# Mutating a minibinder against bacterioferritin

The target is bacterial bacterioferritin: MNGKKSVIDFLNSQLTLELTSMDQYLAHAKIYDDLGLSKLHEKLLHEHEEELAHSKQLIERIIFLGGEPDTISREKVNISTKPVEMLQNDLDGEYLVAENLRKGISLCEKENDYVSRNILVELLNDTETDHIFWLQQHLRLIDKIGIENYLQSQL

The starting design is a 74-residue minibinder: NELEEILELAKSGDGSLDDIVQQLNKLAESMSPEDKKEMQIIINLLIDMVEDGYADPEVIADMIANLEEYIARQ

This is the structural model for those sequences.
Amino acid sequence: MNGKKSVIDFLNSQLTLELTSMDQYLAHAKIYDDLGLSKLHEKLLHEHEEELAHSKQLIERIIFLGGEPDTISREKVNISTKPVEMLQNDLDGEYLVAENLRKGISLCEKENDYVSRNILVELLNDTETDHIFWLQQHLRLIDKIGIENYLQSQL
Amino acid sequence: NELEEILELAKSGDGSLDDIVQQLNKLAESMSPEDKKEMQIIINLLIDMVEDGYADPEVIADMIANLEEYIARQ
């Protein structure tokens, strides 16, 4: 299949962001494990696995369109060892992912690539309803019950 | 206010977890649908912490005091 270069280039830009998020979630998951925050560890390890799944979908689509997947490029990974900063850095990263996905959905619509558009819509739904929503909720919980009590709830 | 009463119940050590949860649910009845959902999450965290052995009466009271302070800031 010979896909549009603009779509292939975009899908690779999204793949870079998903692989960046994948690495960041794995690092934070292991930092939570080291801190003894087992519920946060398990949740972020699951988030890492979902980013890997997103990356697989993008790679498969790039290959189908006759493109070459870029599995090397990364944006800056933002690691912290402080739980509030880890949650906020993850949320900030998800906002960038969601914004890029919205641009890609518009591009795919313009180029009449509806299968790629559908893939990106599915990724956007996961990003907003699973990743962003959860991070926002947990940052609000910290505001409501205090950081020490929140961390206790995550052991 | 109702949260102060719940706080005093938690501090007394005589209130059961069930009593505290019941009072929090009653408080939530007047909240928006969004605020009810978040109150339920807090209630579930509290139950989990008690069942896992991480919440004694002092921890419970501190959670409720922080919640009262949050609501006052709204």

Every structure and outcome here comes from a computer prediction, and nothing has been measured in the lab.

## Y70F

The binder's Y70, in helix 4, rests against the target's D143 and K144. Is Y70F a neutral change for predicted binding?

No, it is detrimental, and the model cannot place the variant with confidence. Phenylalanine keeps the ring but lacks the hydroxyl, which suggests that a polar tip helps beside these charged residues.

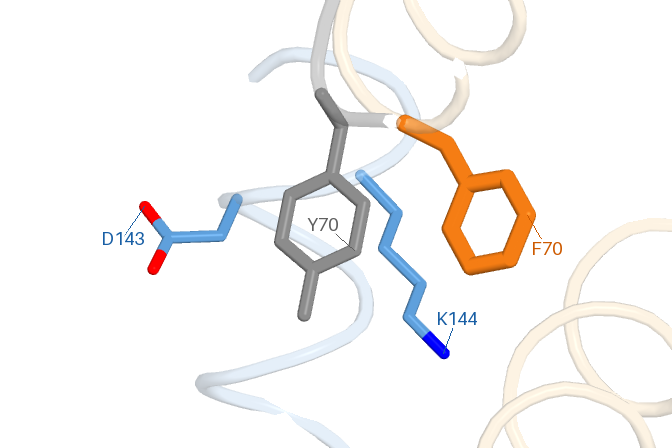
Y70F laid onto the earlier pose by D143 and K144, with the old side chain gray, the new one orange and target residues blue. Each close-up shows one of several predicted models, with close polar atoms joined by dashes; the discussion ignores those that don't recur across predictions.

## I41A+L45S

In binder helix 3, I41 touches the target's Q137 and L141, and L45 touches its L141 and S153. Does I41A+L45S outperform the starting design in the prediction?

No, it underperforms, with no reliable docking position. Both mutations remove hydrophobic surface around L141, a plausible cost, but their effects cannot be separated.

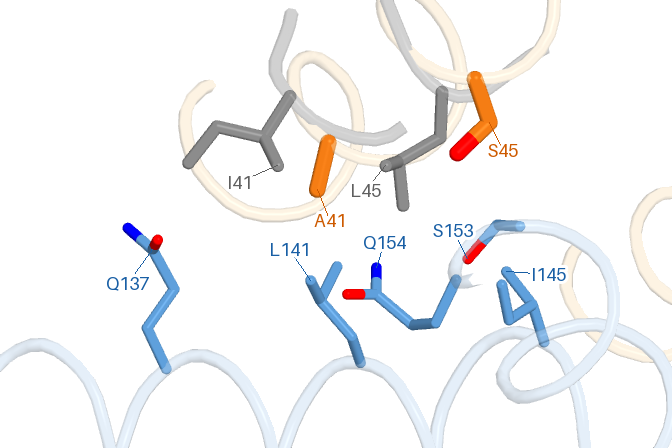
I41A+L45S overlaid on the earlier pose, near target residues Q137, L141 and S153.

## N66F

N66, in binder helix 4, lies against the target's I145 and hydrogen-bonds to its backbone. Is there any predicted benefit from N66F?

None: it is a liability, and the complex becomes uncertain. Phenylalanine's side chain cannot make that hydrogen bond, and may be too bulky so close to the target's backbone.

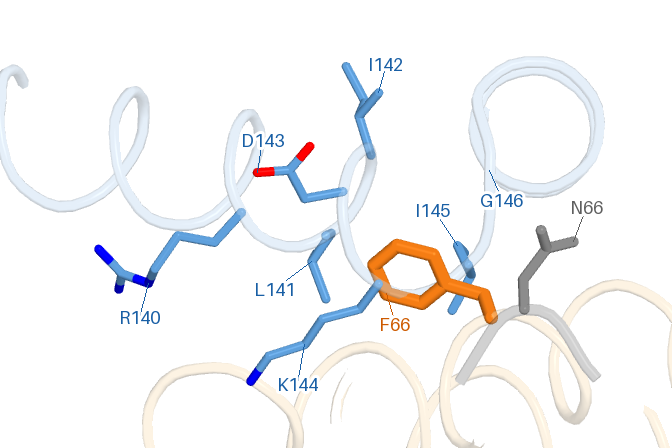
N66F overlaid on the earlier pose, near target residues K144, I145 and G146.

## M63N

The binder's M63, also in helix 4, nestles against the target's I145 and N149. Does M63N show enhanced predicted affinity?

No, it is diminished, and no dependable binding mode emerges. Asparagine is shorter and polar, so it probably covers the hydrophobic I145 less well.

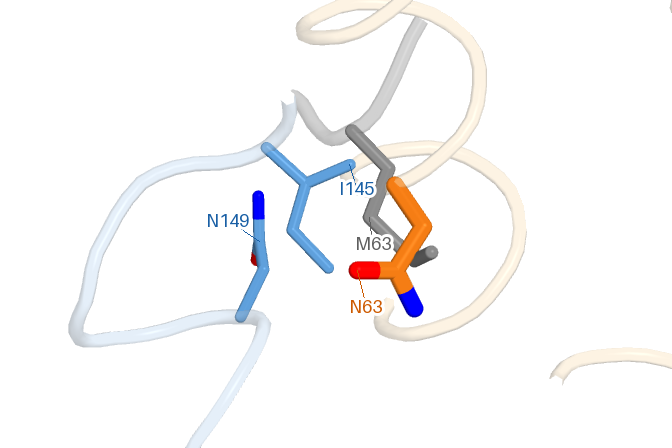
M63N with target residues I145 and N149.

## I41F

The binder's I41 meets the target's Q137 and L141. How does I41F, on its own, affect modelled binding?

Favorably: binding is predicted to improve. F41 touches the same two residues, while the binder's I42 loses contact with the target's I145. The broad ring may cover this patch more fully than isoleucine does. I41F is carried forward as the best design so far.

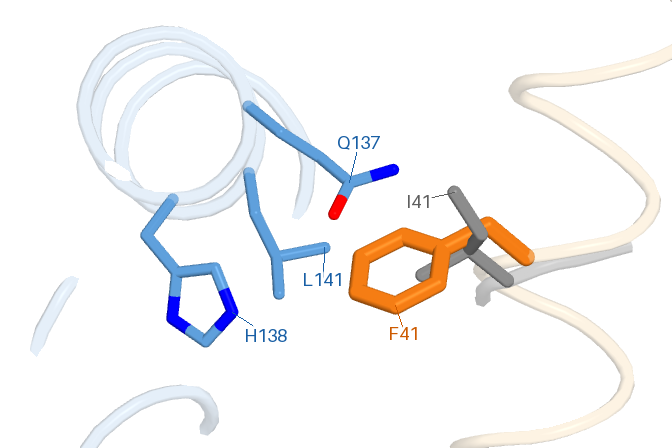
I41F with target residues Q137, H138 and L141.

## I42A

Next door in helix 3, the binder's I42 leans on the target's L141 and K144. Is I42A neutral as far as computed binding goes?

No, it is harmful, and the binder's placement becomes doubtful. Alanine is probably too short to reach the leucine and the hydrocarbon stem of the lysine.

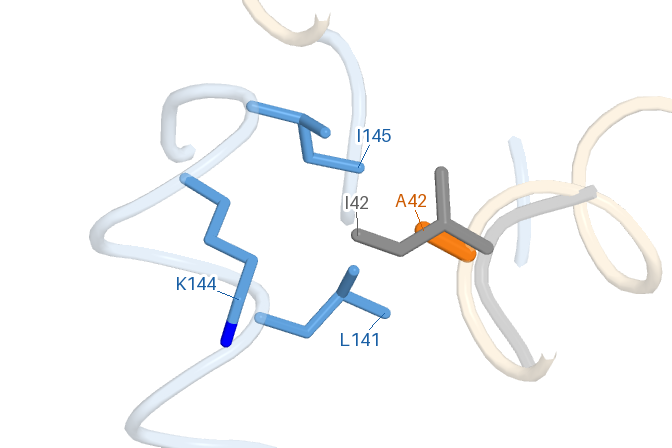
I42A with target residues L141, K144 and I145.

## M63R+R73K

In binder helix 4, M63 contacts the target's I145 and N149, and R73 hydrogen-bonds to the backbone of its D143. Is M63R+R73K predicted to outperform the best design so far?

No, it falls far behind, without a convincing pose. Arginine at 63 would bring a charge up to hydrophobic I145, and lysine at 73 might not keep the backbone bond. Either or both could be responsible.

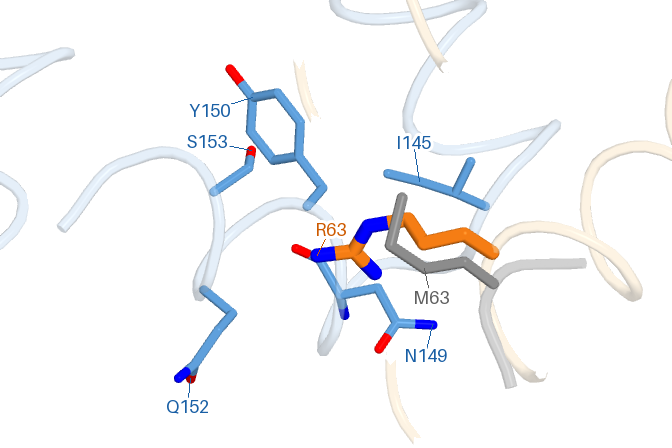
M63R overlaid on the earlier pose, near target residues I145 and N149.

## D62P

The binder's D62, within helix 4, hydrogen-bonds to the target's N149. Does D62P bring any predicted benefit?

No, it is a severe liability, and the model finds no trustworthy arrangement. Proline offers no side-chain hydrogen bond and lacks the backbone NH that a helix relies on, so it may distort helix 4 too.

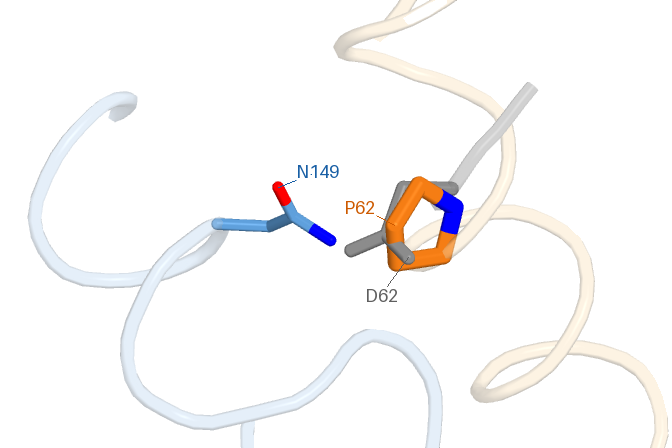
D62P overlaid on the earlier pose, beside target residue N149.

## F41L+Y70G

The binder's F41 covers the target's Q137 and L141, while its Y70 lies on D143 and K144. Does F41L+Y70G enhance the expected affinity?

No, it is greatly diminished, and the docking is unreliable. An aromatic ring disappears from each of the two binding helices, and this design alone cannot tell us which loss matters.

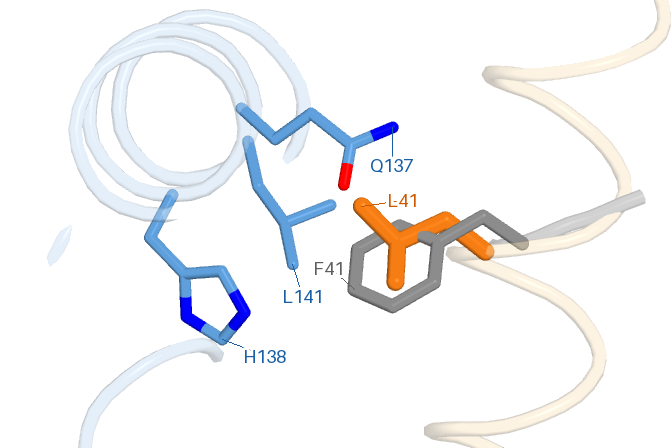
F41L with target residues Q137, H138 and L141.

## Y70G

Here only the binder's Y70, the partner of target residues D143 and K144, is mutated. What does Y70G do to predicted binding?

Binding suffers heavily, again with no settled pose. Glycine removes the whole side chain and tends to loosen helices, both likely costs. Y70G is enough to explain the previous large drop, so the effect of F41L remains unknown.

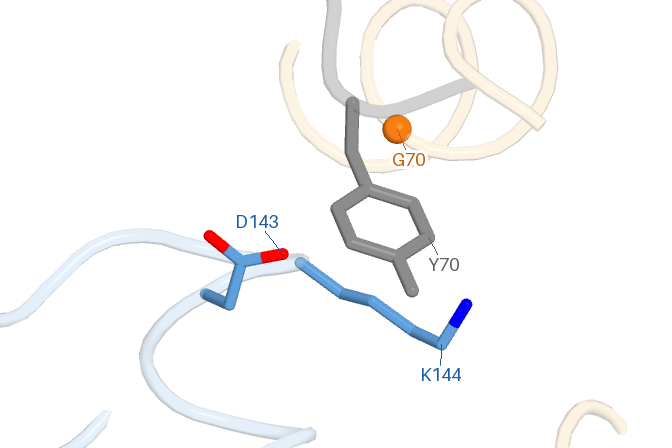
Y70G with target residues D143 and K144.

## I42T+D62Y

The binder's I42 touches the target's L141 and K144, and its D62 bonds to N149. Is I42T+D62Y neutral in the model?

No, it is strongly detrimental, and the complex is poorly defined. Threonine offers less hydrophobic surface, and tyrosine may be too large to pair with N149. Neither mutation can be singled out.

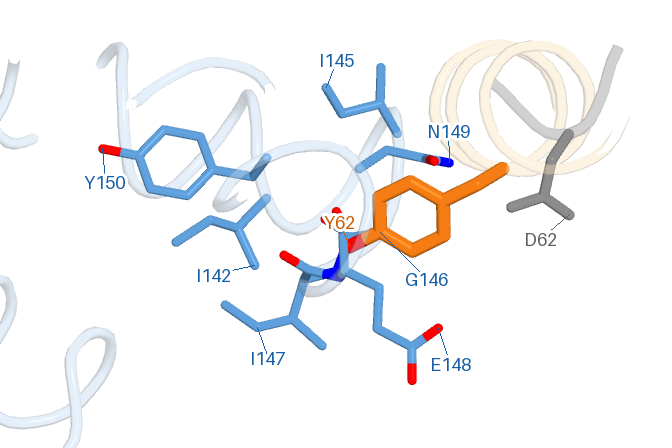
D62Y overlaid on the earlier pose, near target residues I145, G146 and N149.

## F41M

The binder's F41 presents its ring to the target's Q137 and L141. Does F41M outperform the best design so far in computed binding?

No, it does far worse, and its position on the target is uncertain. Methionine is hydrophobic too, so shape seems to matter: a flexible chain may be a poor substitute for a flat, rigid ring.

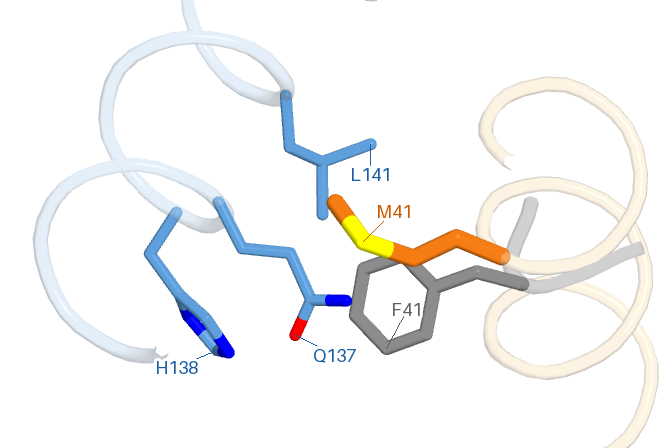
F41M with target residues Q137, H138 and L141.

## D62S

The binder's D62 uses its charged side chain next to the target's N149, with which it shares a hydrogen bond. Is there any binding benefit from D62S?

Yes, a predicted benefit. S62 still hydrogen-bonds to N149, so the contacts alone don't explain the gain. A small, neutral residue may make the bond with less cost in shedding water. D62S joins I41F in the best design so far.

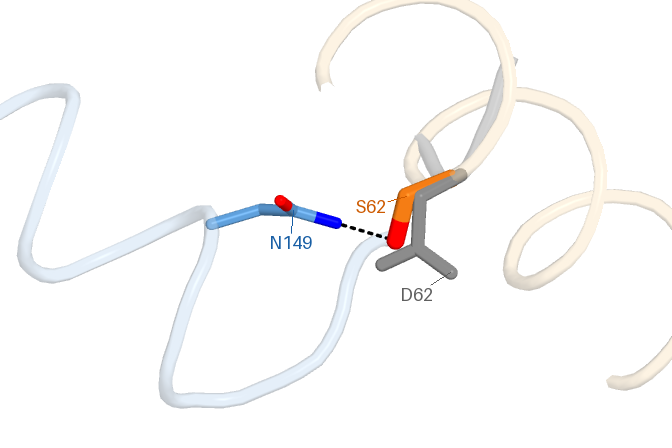
D62S beside target residue N149.

## L45V

L45, in binder helix 3, sits against the target's L141 and S153. Does L45V show enhanced modelled affinity?

Yes, greatly enhanced, even though V45 only grazes those two residues. No added contact accounts for this. Perhaps the shorter, still hydrophobic side chain lets its neighbors settle better against the target. L45V is kept.

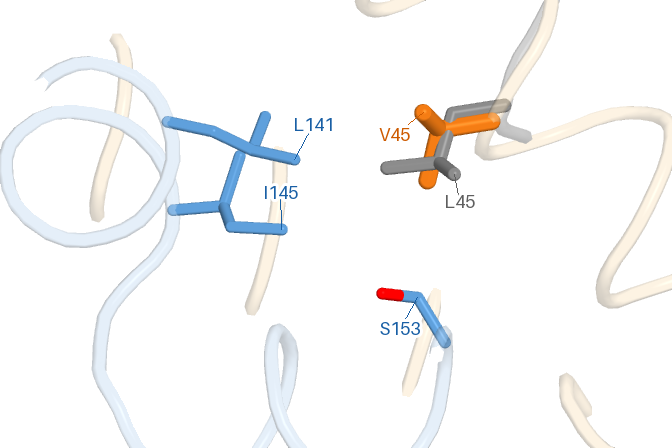
L45V with target residues L141, I145 and S153.

## M49Q

A turn further along helix 3, the binder's M49 rests on the target's Q152 and S153. How does M49Q affect predicted binding?

Very unfavorably, and the model no longer docks the binder with confidence. Glutamine has a similar length but a polar end. Although both target residues are polar, this spot appears to prefer nonpolar packing.

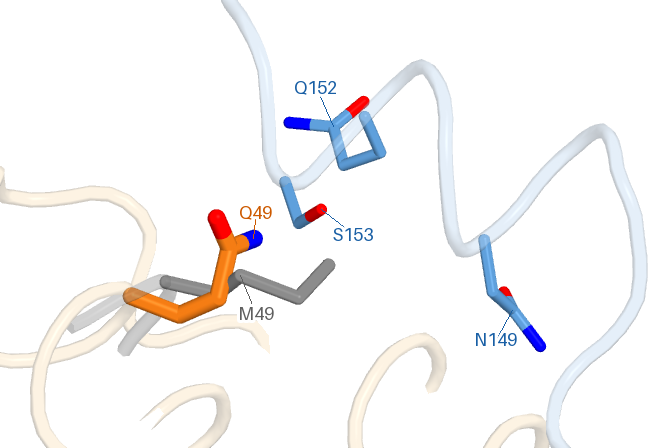
M49Q with target residues N149, Q152 and S153.

## L46I+P57A

Neither L46 in binder helix 3 nor P57 in helix 4 makes lasting contact with the target. Is L46I+P57A neutral for predicted binding?

No, it is beneficial. The new residues also lack steady target contacts, so the interface offers no explanation. The pair may adjust how the binder's own helices pack, though neither mutation can take the credit alone. Both enter the best design so far.

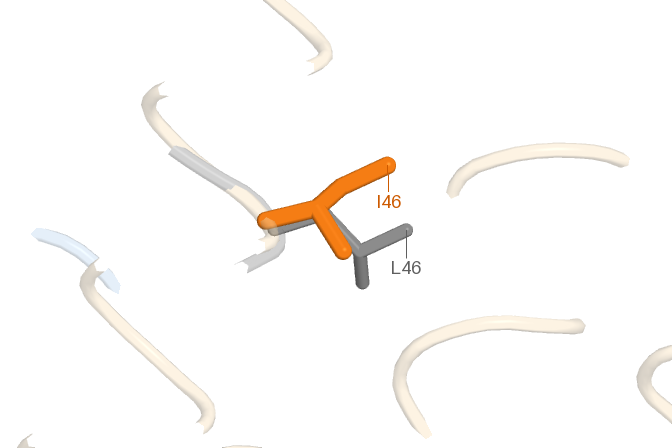
L46I, with no target residue close enough to be drawn.

## G15A+M49Q

The binder's G15 lies in a loop with no stable target contact, while its M49 touches the target's Q152 and S153. Is G15A+M49Q predicted to outperform the best design so far?

No, it underperforms by a wide margin. A15 has no steady contact either, and Q49 keeps both partners. Elsewhere, the binder's V59 gains contact with Q152, and its M63 comes off the target's I145. M49Q is the likely cause, given its earlier result alone.

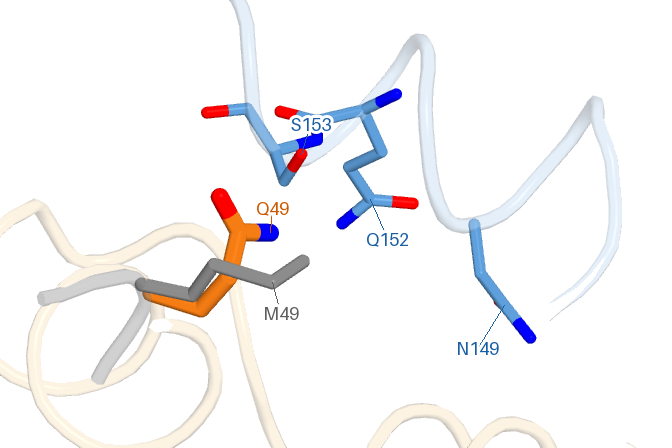
M49Q, from G15A+M49Q, with target residues N149, Q152 and S153.

## E2R+M49Q

E2, in binder helix 1, has no regular contact with the target, whereas M49 lies on the target's Q152 and S153. Does E2R+M49Q offer any computed benefit?

None: it is a major liability. R2 picks up no steady contact, and Q49 retains only S153. The binder's M63 and L67 also lose their packing against the target's I145 and K144, respectively. The shared M49Q is again the main suspect, and its effects may spread to helix 4.

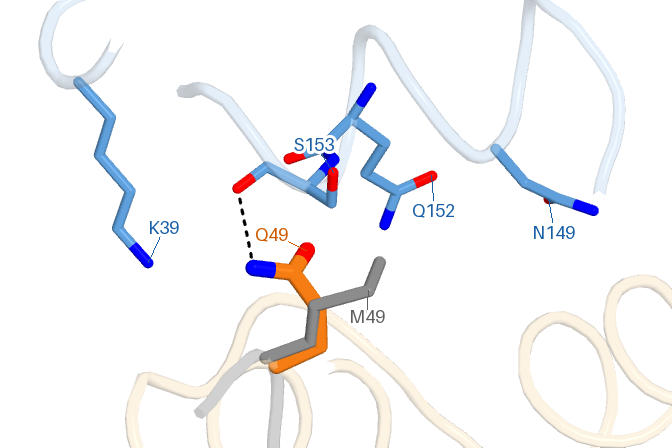
M49Q, from E2R+M49Q, with target residues K39, Q152 and S153.

## The best design overall

The best design carries I41F+L45V+L46I+P57A+D62S. It has a confidently modelled interface and is predicted to bind far better than the starting design.

Its sequence is: NELEEILELAKSGDGSLDDIVQQLNKLAESMSPEDKKEMQFIINVIIDMVEDGYADAEVIASMIANLEEYIARQ

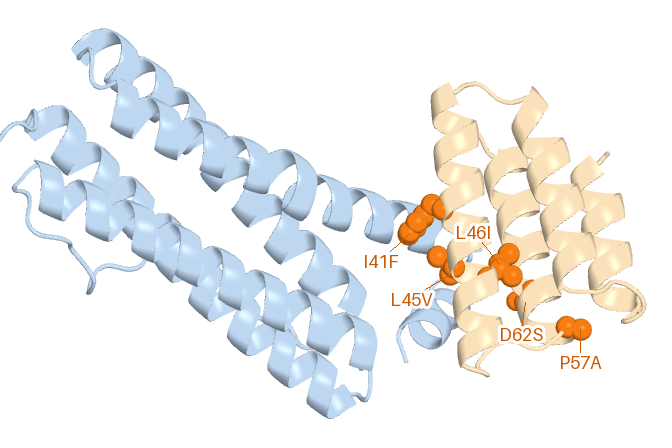
The final complex, with the target pale blue, the binder pale orange and the mutated side chains as orange spheres.

## What this target wants from a binder

The predictions favor a binder that lays helices 3 and 4 over the target's C-terminal stretch, from Q137 to L155.

On binder helix 3, they favor an aromatic F41 over the target's Q137 and L141, a substantial hydrophobic residue at 42 against K144, and methionine at 49 on Q152 and S153. Position 45 does better with valine than leucine, despite touching the target less.

On helix 4, they favor a small, neutral hydrogen-bonding residue at 62 for the target's N149, and hydrophobic M63 against I145 and N149. N66 supplies a bond to the backbone of I145, and Y70, hydroxyl included, lies over D143 and K144. I46 and A57 help as a pair, apparently indirectly.

Other contacts persist without having been tested individually. The binder's E38 forms salt bridges with the target's R140 and K144, and its D52 forms one with K39. Binder residues Y54, L67 and R73 make hydrogen bonds involving backbone atoms with Q152, K144 and D143, respectively.

The predictions argue against methionine at 41, alanine at 42, polar replacements for M49 or M63, proline at 62, phenylalanine at 66, and trimming Y70. Across this surface, they favor side chains of the right shape and polarity over extra bulk.